# Shaping a minibinder against a DUF5678 domain

The target, a DUF5678 domain-containing protein from Bacteria candidate phyla: MSHLTDGDRNKLADVLYDKYGKPLEKEHWGEFVAISPKGKSIVAPTLLEAMRKATAKFGRGNFLFKVGPRVVGTAL

The starting binder, 86 residues long: SLEELKRRLERFPQNISNTSPRDFLSFVRDFLRARAGLSPDEKAELDIFFDVIAAFMLNQFERQGKDPEEIAALRAEVDRVKAERQ

Backbone model:
């Protein structure tokens, strides 16, 4: 995971959002989700809260998304 | 105040659908001046939030296909802020 190129990270982000982010859209539209590379997720009202909670539970390397259309993942 | 700047920072990802690179660039250009009155501990905390949000915003603008020149200007200004706050 730590050796992924930027292109590979974007592909993984798209896969993760399709699997774990899209199901959240009906109930969590406009909230933020952090998704680990292994598919564990945490939803929060703000980007920083999602990042903070996911780092505490899953470690670093989580992908951050806004739940909603045209959402694109960011690995931080 | 620290809390006011944190709220201003968090509103950018909240409003990502209606935010242009130019909109965020205006905030980034003012960031060091706005932060100048904070204590060293407050600055350190704010800078962590800035880095996370700037990385998120840049990635979102690139993947949404926003104007490359506007993204480049934003990236350069983010880099300048990071270099100058040292």
């Amino acid at each position: 995971m730590s050796h992924l190129t930027d292109g590979d990270r974007n592909k993984l982000a798209d896969v993760l959002y399709d699997k774990y982010g899209k199901p959240l859209e009906k109930e969590h539209w406009g909230e933020f989700v952090a998704i680990s590379p292994k598919g564990k997720s945490i939803v929060a009202p703000t980007l920083l809260e999602a990042m903070r909670k996911a780092t505490a539970k899953f470690g670093r390397g989580n992908f951050l998304f806004k739940v909603g259309p045209r959402v694109v993942g960011t690995a931080l | 105040s620290l809390e006011e700047l944190k709220r201003r920072l968090e509103r950018f990802p909240q409003n990502i659908s209606n935010t242009s690179p130019r909109d965020f660039l205006s905030f980034v250009r003012d960031f060091l001046r706005a932060r100048a009155g904070l204590s060293p501990d407050e600055k350190a905390e704010l800078d962590i939030f800035f880095d996370v949000i700037a990385a998120f915003m840049l990635n979102q603008f690139e993947r949404q296909g926003k104007d490359p020149e506007e993204i480049a200007a934003l990236r350069a200004e983010v880099d300048r802020v990071k270099a100058e706050r040292q």

The site combines a target helix bearing Leu47, Leu48 and Met51 with strands bearing Phe32, Leu64, Lys66 and Val71. The binder meets it mainly through helices 1 and 3.

Every structure here is computed, and every binding outcome is a prediction from a modelled interface, not a measurement. Each design is compared with the template, the best binder up to that point.

## Helices 1 and 3 across the site

The first design combines P13A, A55D, F56M and Q60N. Binder Pro13 rests on target Phe32 and Leu47, Phe56 lies against target Leu47 and Leu64, Gln60 grazes target Arg70, and Ala55 has no lasting partner. In silico, the set should raise affinity, and it becomes the template. Ala13 keeps proline's contacts, while Met56 touches target Leu47 and Val71 through Gly73. Asp55 hydrogen-bonds to the target's Thr74 backbone, and Asn60 meets target Val71. Closer engagement of this strand may explain the gain, though no replacement can be credited alone.

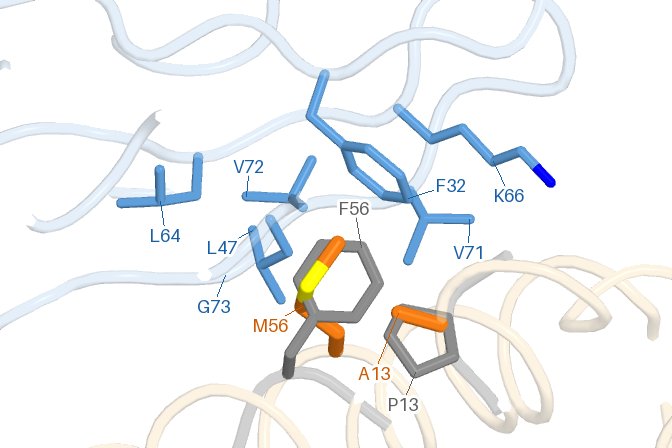
F56M and P13A near target Phe32, Leu47 and Val71, with old side chains gray, new ones orange and target residues blue. These views use one predicted model apiece and draw its polar contacts as dashes; the description keeps to bonds found in a majority of the models.

Next come K6Q, E10M, S17L and M56F. Binder Lys6 and Ser17 brush target Leu48 and Pro69, Glu10 hydrogen-bonds to the backbone of target Leu47 and Leu48, and Met56 lies along the strand. Against the target, this variant is predicted to perform far worse than the template. No reliable complex emerges. Methionine cannot reproduce glutamate's hydrogen bonds, but that is only one possible cause.

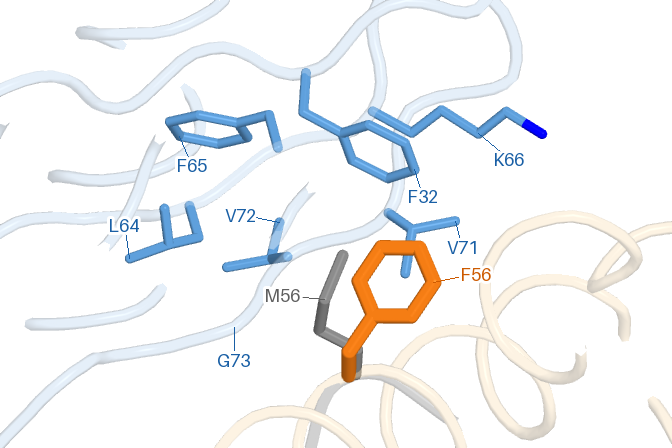
M56F laid onto the template's pose, near target Leu64, Phe65 and Val71.

## Around target Leu47 and Leu48

E10D shortens binder Glu10, which packs against target Thr46 and Leu47 besides bonding to the backbone. Compared with the template, this binder shows a predicted loss of affinity. Asp10 retains both backbone partners but loses the packing, suggesting that glutamate's extra methylene matters.

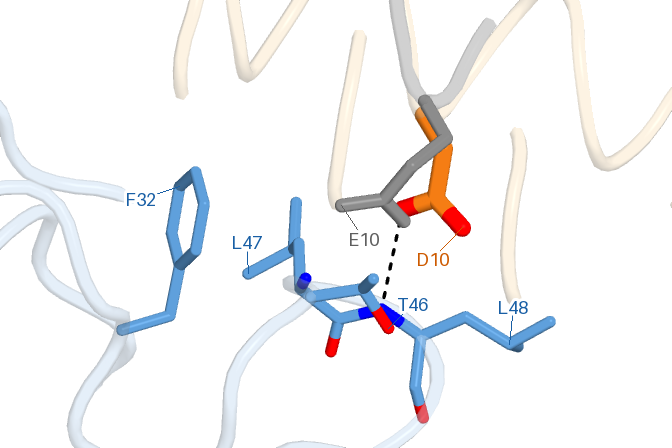
E10D beside target Thr46, Leu47 and Leu48.

F49L replaces the binder ring that covers target Leu47, Leu48 and Met51. Here the replacement keeps predicted binding steady, and the template stays. Leu49 still touches target Leu48 and Met51, although binder Asn59 loses a hydrogen bond to target Val72. An aromatic ring seems unnecessary on this patch.

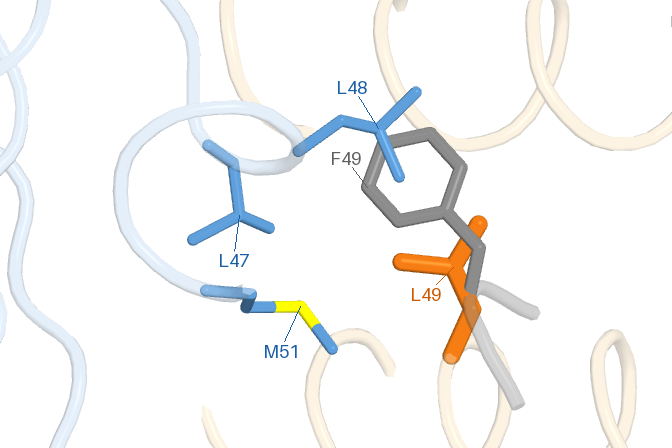
F49L beside target Leu47, Leu48 and Met51.

Another design joins Q14N, I48P, F49R and V52E. Binder Gln14 packs on target Phe32 and hydrogen-bonds to target Pro45 and Lys66. Ile48, Phe49 and Val52 all lie by target Met51, Ile48 only just. The variant's computed affinity sinks far below the template's. Its placement is uncertain, but proline within a helix and new charges on a nonpolar face are all plausible liabilities.

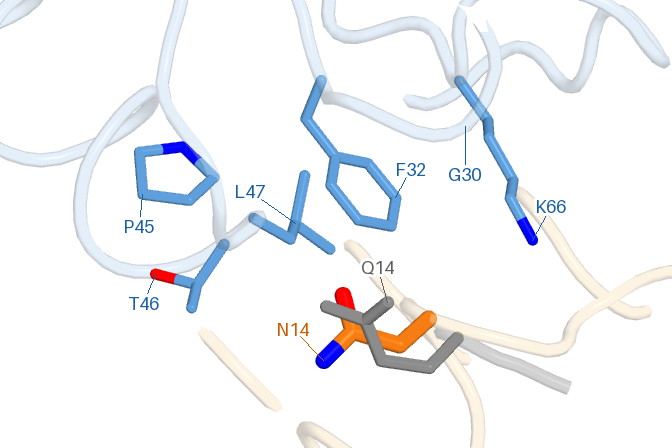
Q14N laid onto the template's pose, near target Phe32, Pro45 and Lys66.

Q14N is then paired with S17T, altering that same glutamine and the binder serine that skims target Pro69. In the model, the pair renders the binder far less sticky. No dependable binding arrangement appears. Asparagine may be too short to reach the target's Pro45 backbone, although Thr17 could also be responsible.

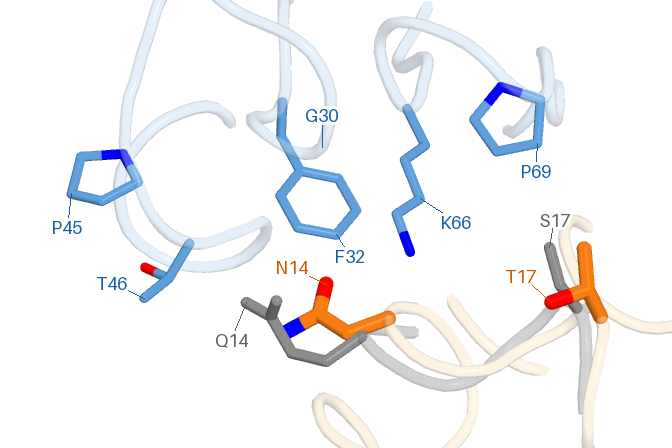
Q14N and S17T laid onto the template's pose, near target Phe32, Pro45 and Pro69.

K6A, I48L, N60R and R63H come together. Binder Lys6 and Ile48 graze target Leu48 and Met51, Asn60 touches target Val71, and Arg63 forms a salt bridge with target Asp14. In silico, the set should leave affinity about the same, so it is not kept. Binder Leu48 packs on target Met51 and Ala75, and binder Arg60 bonds to the target's Arg70 backbone. His63 finds no stable partner, and binder Gln14 loses its bond to target Pro45. Gains and losses may cancel.

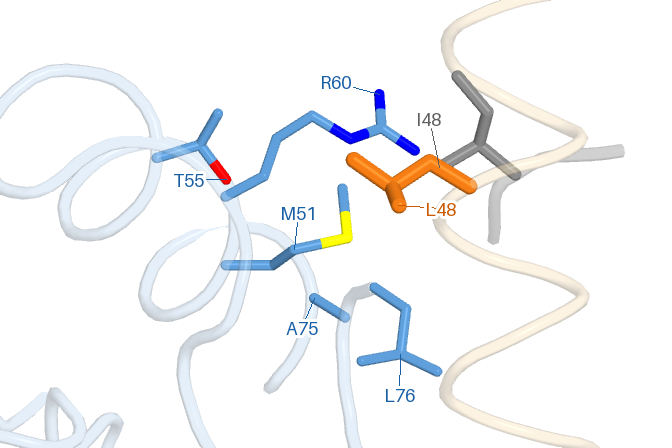
I48L near target Met51, Ala75 and Leu76.

F49E puts a carboxylate where binder Phe49 covers target Leu47, Leu48 and Met51. The variant is predicted to perform worse than the template. Of those three, Glu49 touches only Leu48. Since leucine is tolerated, the likely problem is a charge on a greasy surface.

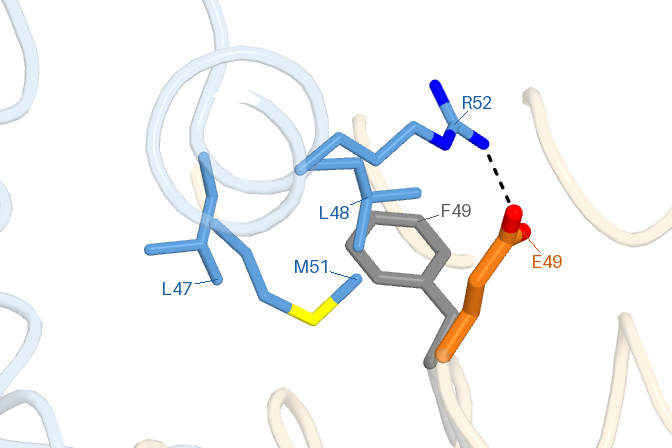
F49E near target Leu47, Leu48, Met51 and Arg52.

## Helix 3 against the target's strands

E10D, F49W, M56P and R63E alter the binder's contacts with, respectively, the target's Leu47 and Leu48 backbone, its nonpolar helix face, the Val71 strand and Asp14. Relative to the template, this binder shows a large predicted loss of affinity. The model cannot place it with confidence. Proline may distort helix 3, and Glu63 could repel target Asp14, but their effects cannot be separated.

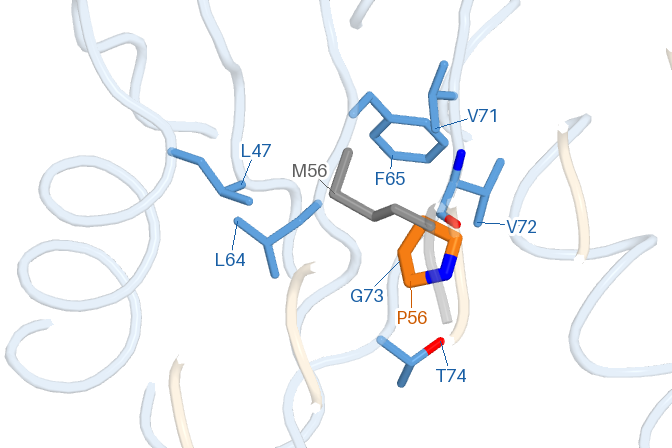
M56P laid onto the template's pose, near target Leu47, Leu64 and Val71.

M56I changes only the binder methionine that spans target Leu47 and Val71 through Gly73. Here the replacement sharply lowers predicted binding. No trustworthy complex results. Isoleucine is also hydrophobic, so shape probably matters: it branches beside the backbone and lacks methionine's flexible reach.

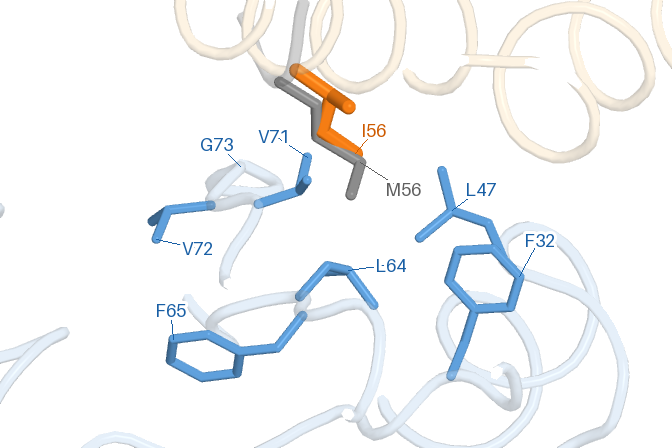
M56I laid onto the template's pose, near target Leu47, Val71 and Gly73.

E10D returns with D55A, changing the binder carboxylates that bond to the target backbone at Leu47 and Leu48, and at Thr74. The variant's modelled affinity falls below the template's. Asp10 now bonds only to target Leu48, and Ala55 merely packs on target Thr74. E10D is unfavorable alone, so this says little about position 55.

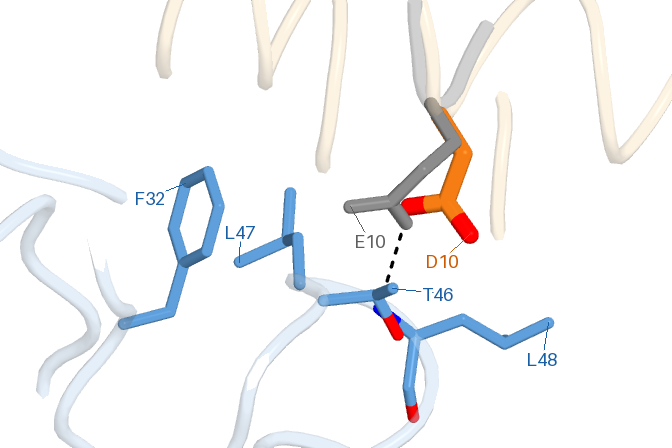
E10D beside target Phe32, Thr46, Leu47 and Leu48.

N60M replaces the polar binder residue resting on target Val71. The model makes this binder stickier, and it becomes the template. Met60 keeps that partner, while binder Val52 gains contacts with target Leu47, Leu64 and Gly73, and binder Arg63 loses its salt bridge. A nonpolar chain probably suits valine better and may help helix 3 settle.

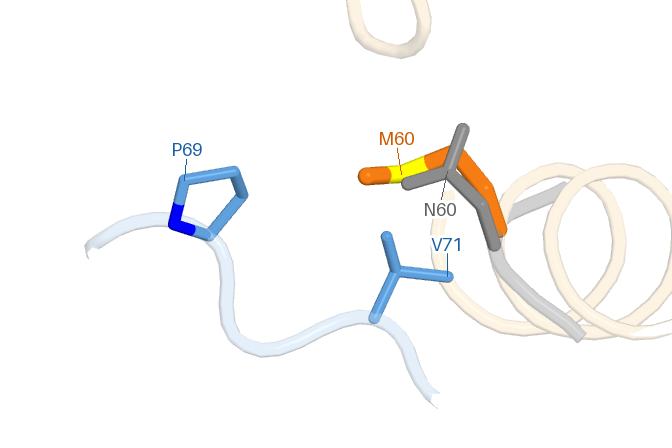
N60M near target Pro69 and Val71.

D51G removes the side chain of binder Asp51, which has no persistent target contact. In silico, it should raise affinity, and it is carried forward. Gly51 has no steady partner either, and the only new feature is binder Arg85 approaching the like-charged target Arg60. The contacts do not explain this gain.

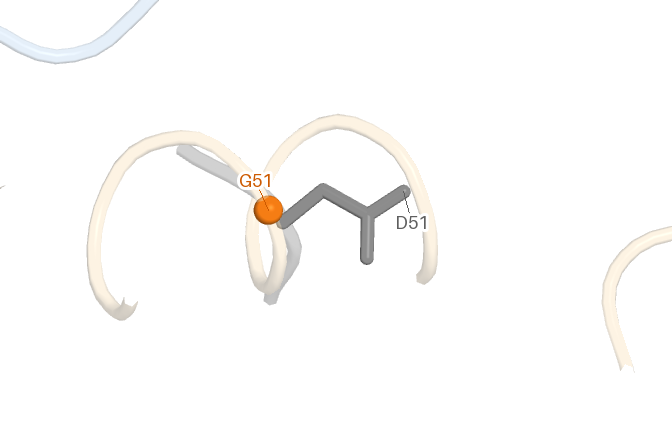
D51G, with no target residue close enough to be drawn.

M56F is now tried alone, with binder Met56 touching target Leu47, Leu64, Phe65, Val71 and Val72. The variant is predicted to perform far worse than the template. The binder shifts, and Phe56 picks up target Phe32 while losing both valines. The rigid ring, also present in the starting binder, apparently fits the site but in a less favorable orientation.

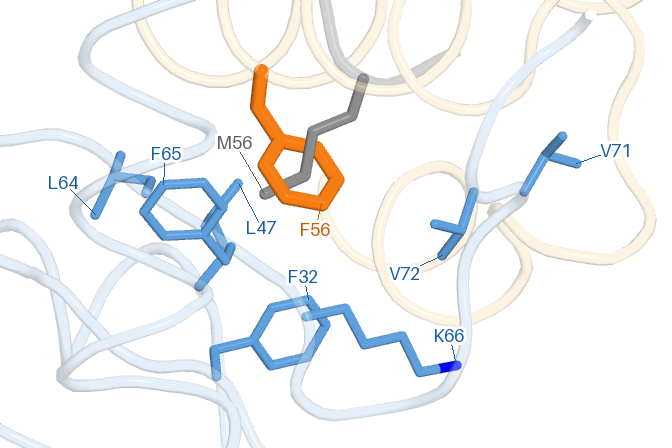
M56F among target Phe32, Leu47, Leu64, Val71 and Val72.

## The Val72 strand and the Met51 helix

N59Q lengthens binder Asn59, which hydrogen-bonds to the target's Val72 backbone. Compared with the template, this binder shows a predicted gain in affinity and takes its place. Gln59 keeps the bond and adds packing on target Val71 and Val72. Binder Ile48 also reaches target Leu76, while Asp55 loses its bond to target Thr74. The added methylene seems to let one residue both bond and pack.

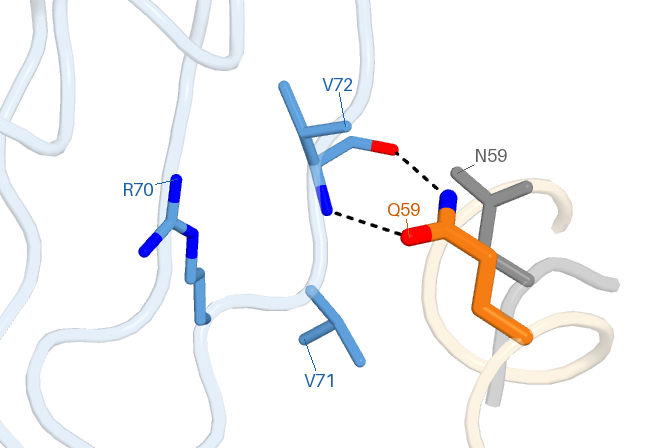
N59Q beside target Arg70, Val71 and Val72.

E10T and E45Q remove two binder charges. Glu10 holds the target's Leu47 and Leu48 backbone, while Glu45 packs on target Met51 and forms a salt bridge with target Arg52. Here the pair greatly lowers predicted binding. The complex is too uncertain to read. Threonine probably cannot reach as glutamate does, and glutamine cannot form a salt bridge, so either may contribute.

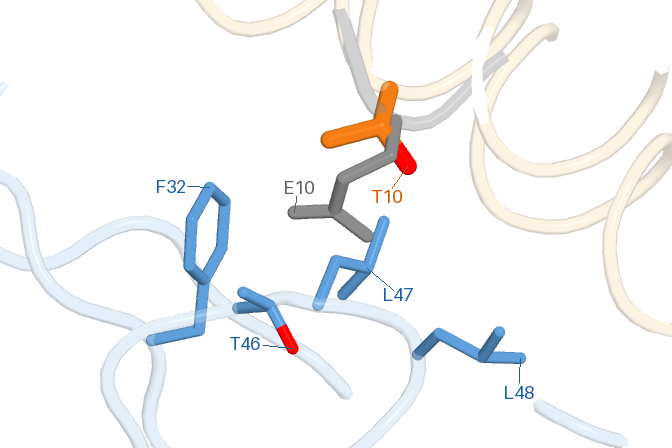
E10T laid onto the template's pose, near target Thr46, Leu47 and Leu48.

V52M enlarges binder Val52, which sits among target Leu47, Leu64, Gly73 and Ala75. The variant's computed affinity drops far below the template's. No convincing fit is found, perhaps because this space is too tight for methionine.

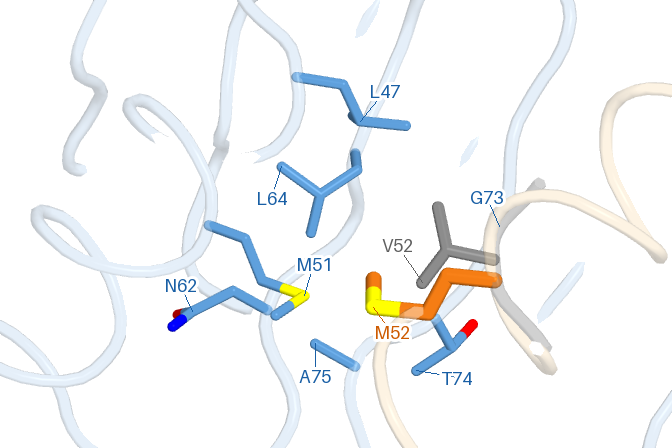
V52M laid onto the template's pose, near target Leu47, Leu64, Gly73 and Ala75.

Q14Y, F49E, Q59W and R63V are combined. Binder Gln14, Gln59 and Arg63 bond to the target backbone, at Pro45, at Val72, and at Pro69 and Arg70 respectively, while Phe49 covers the helix patch. The model renders this binder far less sticky. It has no well-defined position on the target. F49E is unfavorable alone, and disturbing three hydrogen-bonding residues may compound the loss.

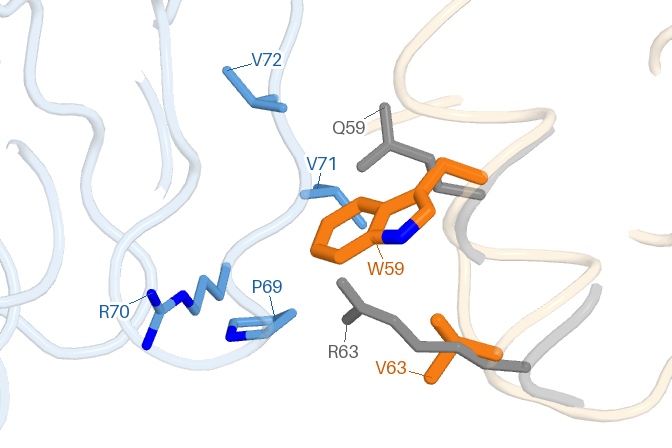
Q59W and R63V laid onto the template's pose, near target Pro69, Arg70, Val71 and Val72.

F49L and I53V trim two binder residues that touch target Leu47, with Phe49 also covering target Leu48 and Met51. In silico, the pair should raise affinity, and it becomes the template. Leu49 keeps all three partners, Val53 only grazes target Leu47, and binder Glu45 adds packing on target Leu48. Smaller side chains may let the helices nestle together. F49L was neutral on an earlier template, but I53V is untested alone, so the credit remains shared.

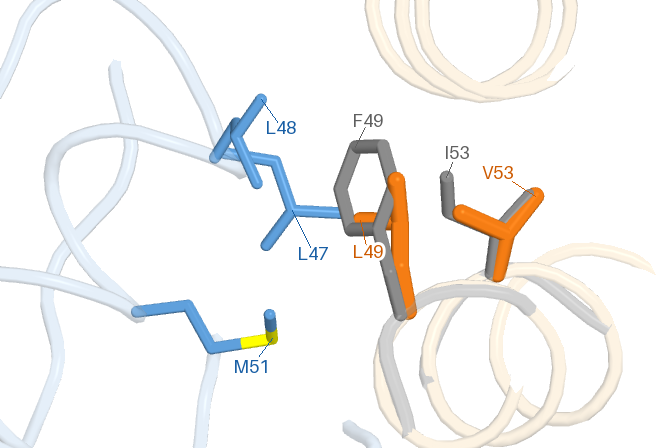
F49L and I53V beside target Leu47, Leu48 and Met51.

## The whole interface

The best design overall carries P13A, F49L, D51G, I53V, A55D, F56M, N59Q and Q60M. Its modelled interface is confident, and it is predicted to bind far better than the starting binder.

Its sequence: SLEELKRRLERFAQNISNTSPRDFLSFVRDFLRARAGLSPDEKAELDILFGVVADMMLQMFERQGKDPEEIAALRAEVDRVKAERQ

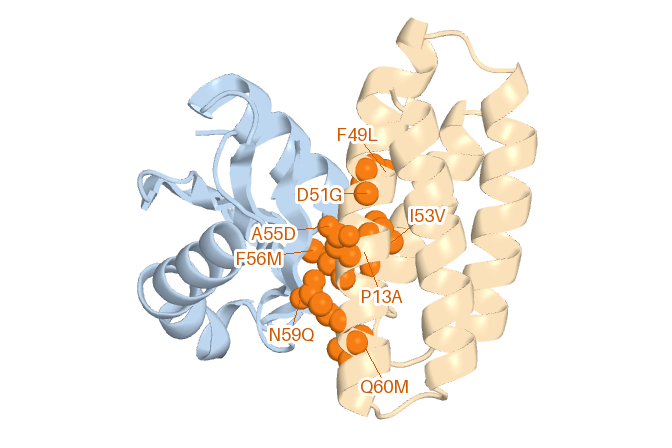
The final complex, with the target pale blue, the binder pale orange and side chains that differ from the start as orange spheres.

The predictions favor a closely fitted nonpolar center on binder helix 3. Position 56 prefers flexible methionine, reaching from target Leu47 to Val71 and Val72, and position 52 prefers compact valine. Leucine at 49, alongside valine at 53, suits the target's helix face, and methionine at 60 suits target Val71.

Around this center, the predictions favor polar side chains long enough to both pack and hydrogen-bond to the target backbone: glutamate at binder position 10 and glutamine at 59. Binder Gln14 and the Glu45 salt bridge to target Arg52 also look worth keeping, though neither is tested alone. Glycine at 51 is favored without a clear structural reason.

The replacements to avoid, on these predictions, are isoleucine or phenylalanine at 56, methionine at 52, a negative charge at 49, a shorter side chain at 10 and, with less certainty, proline within helix 3.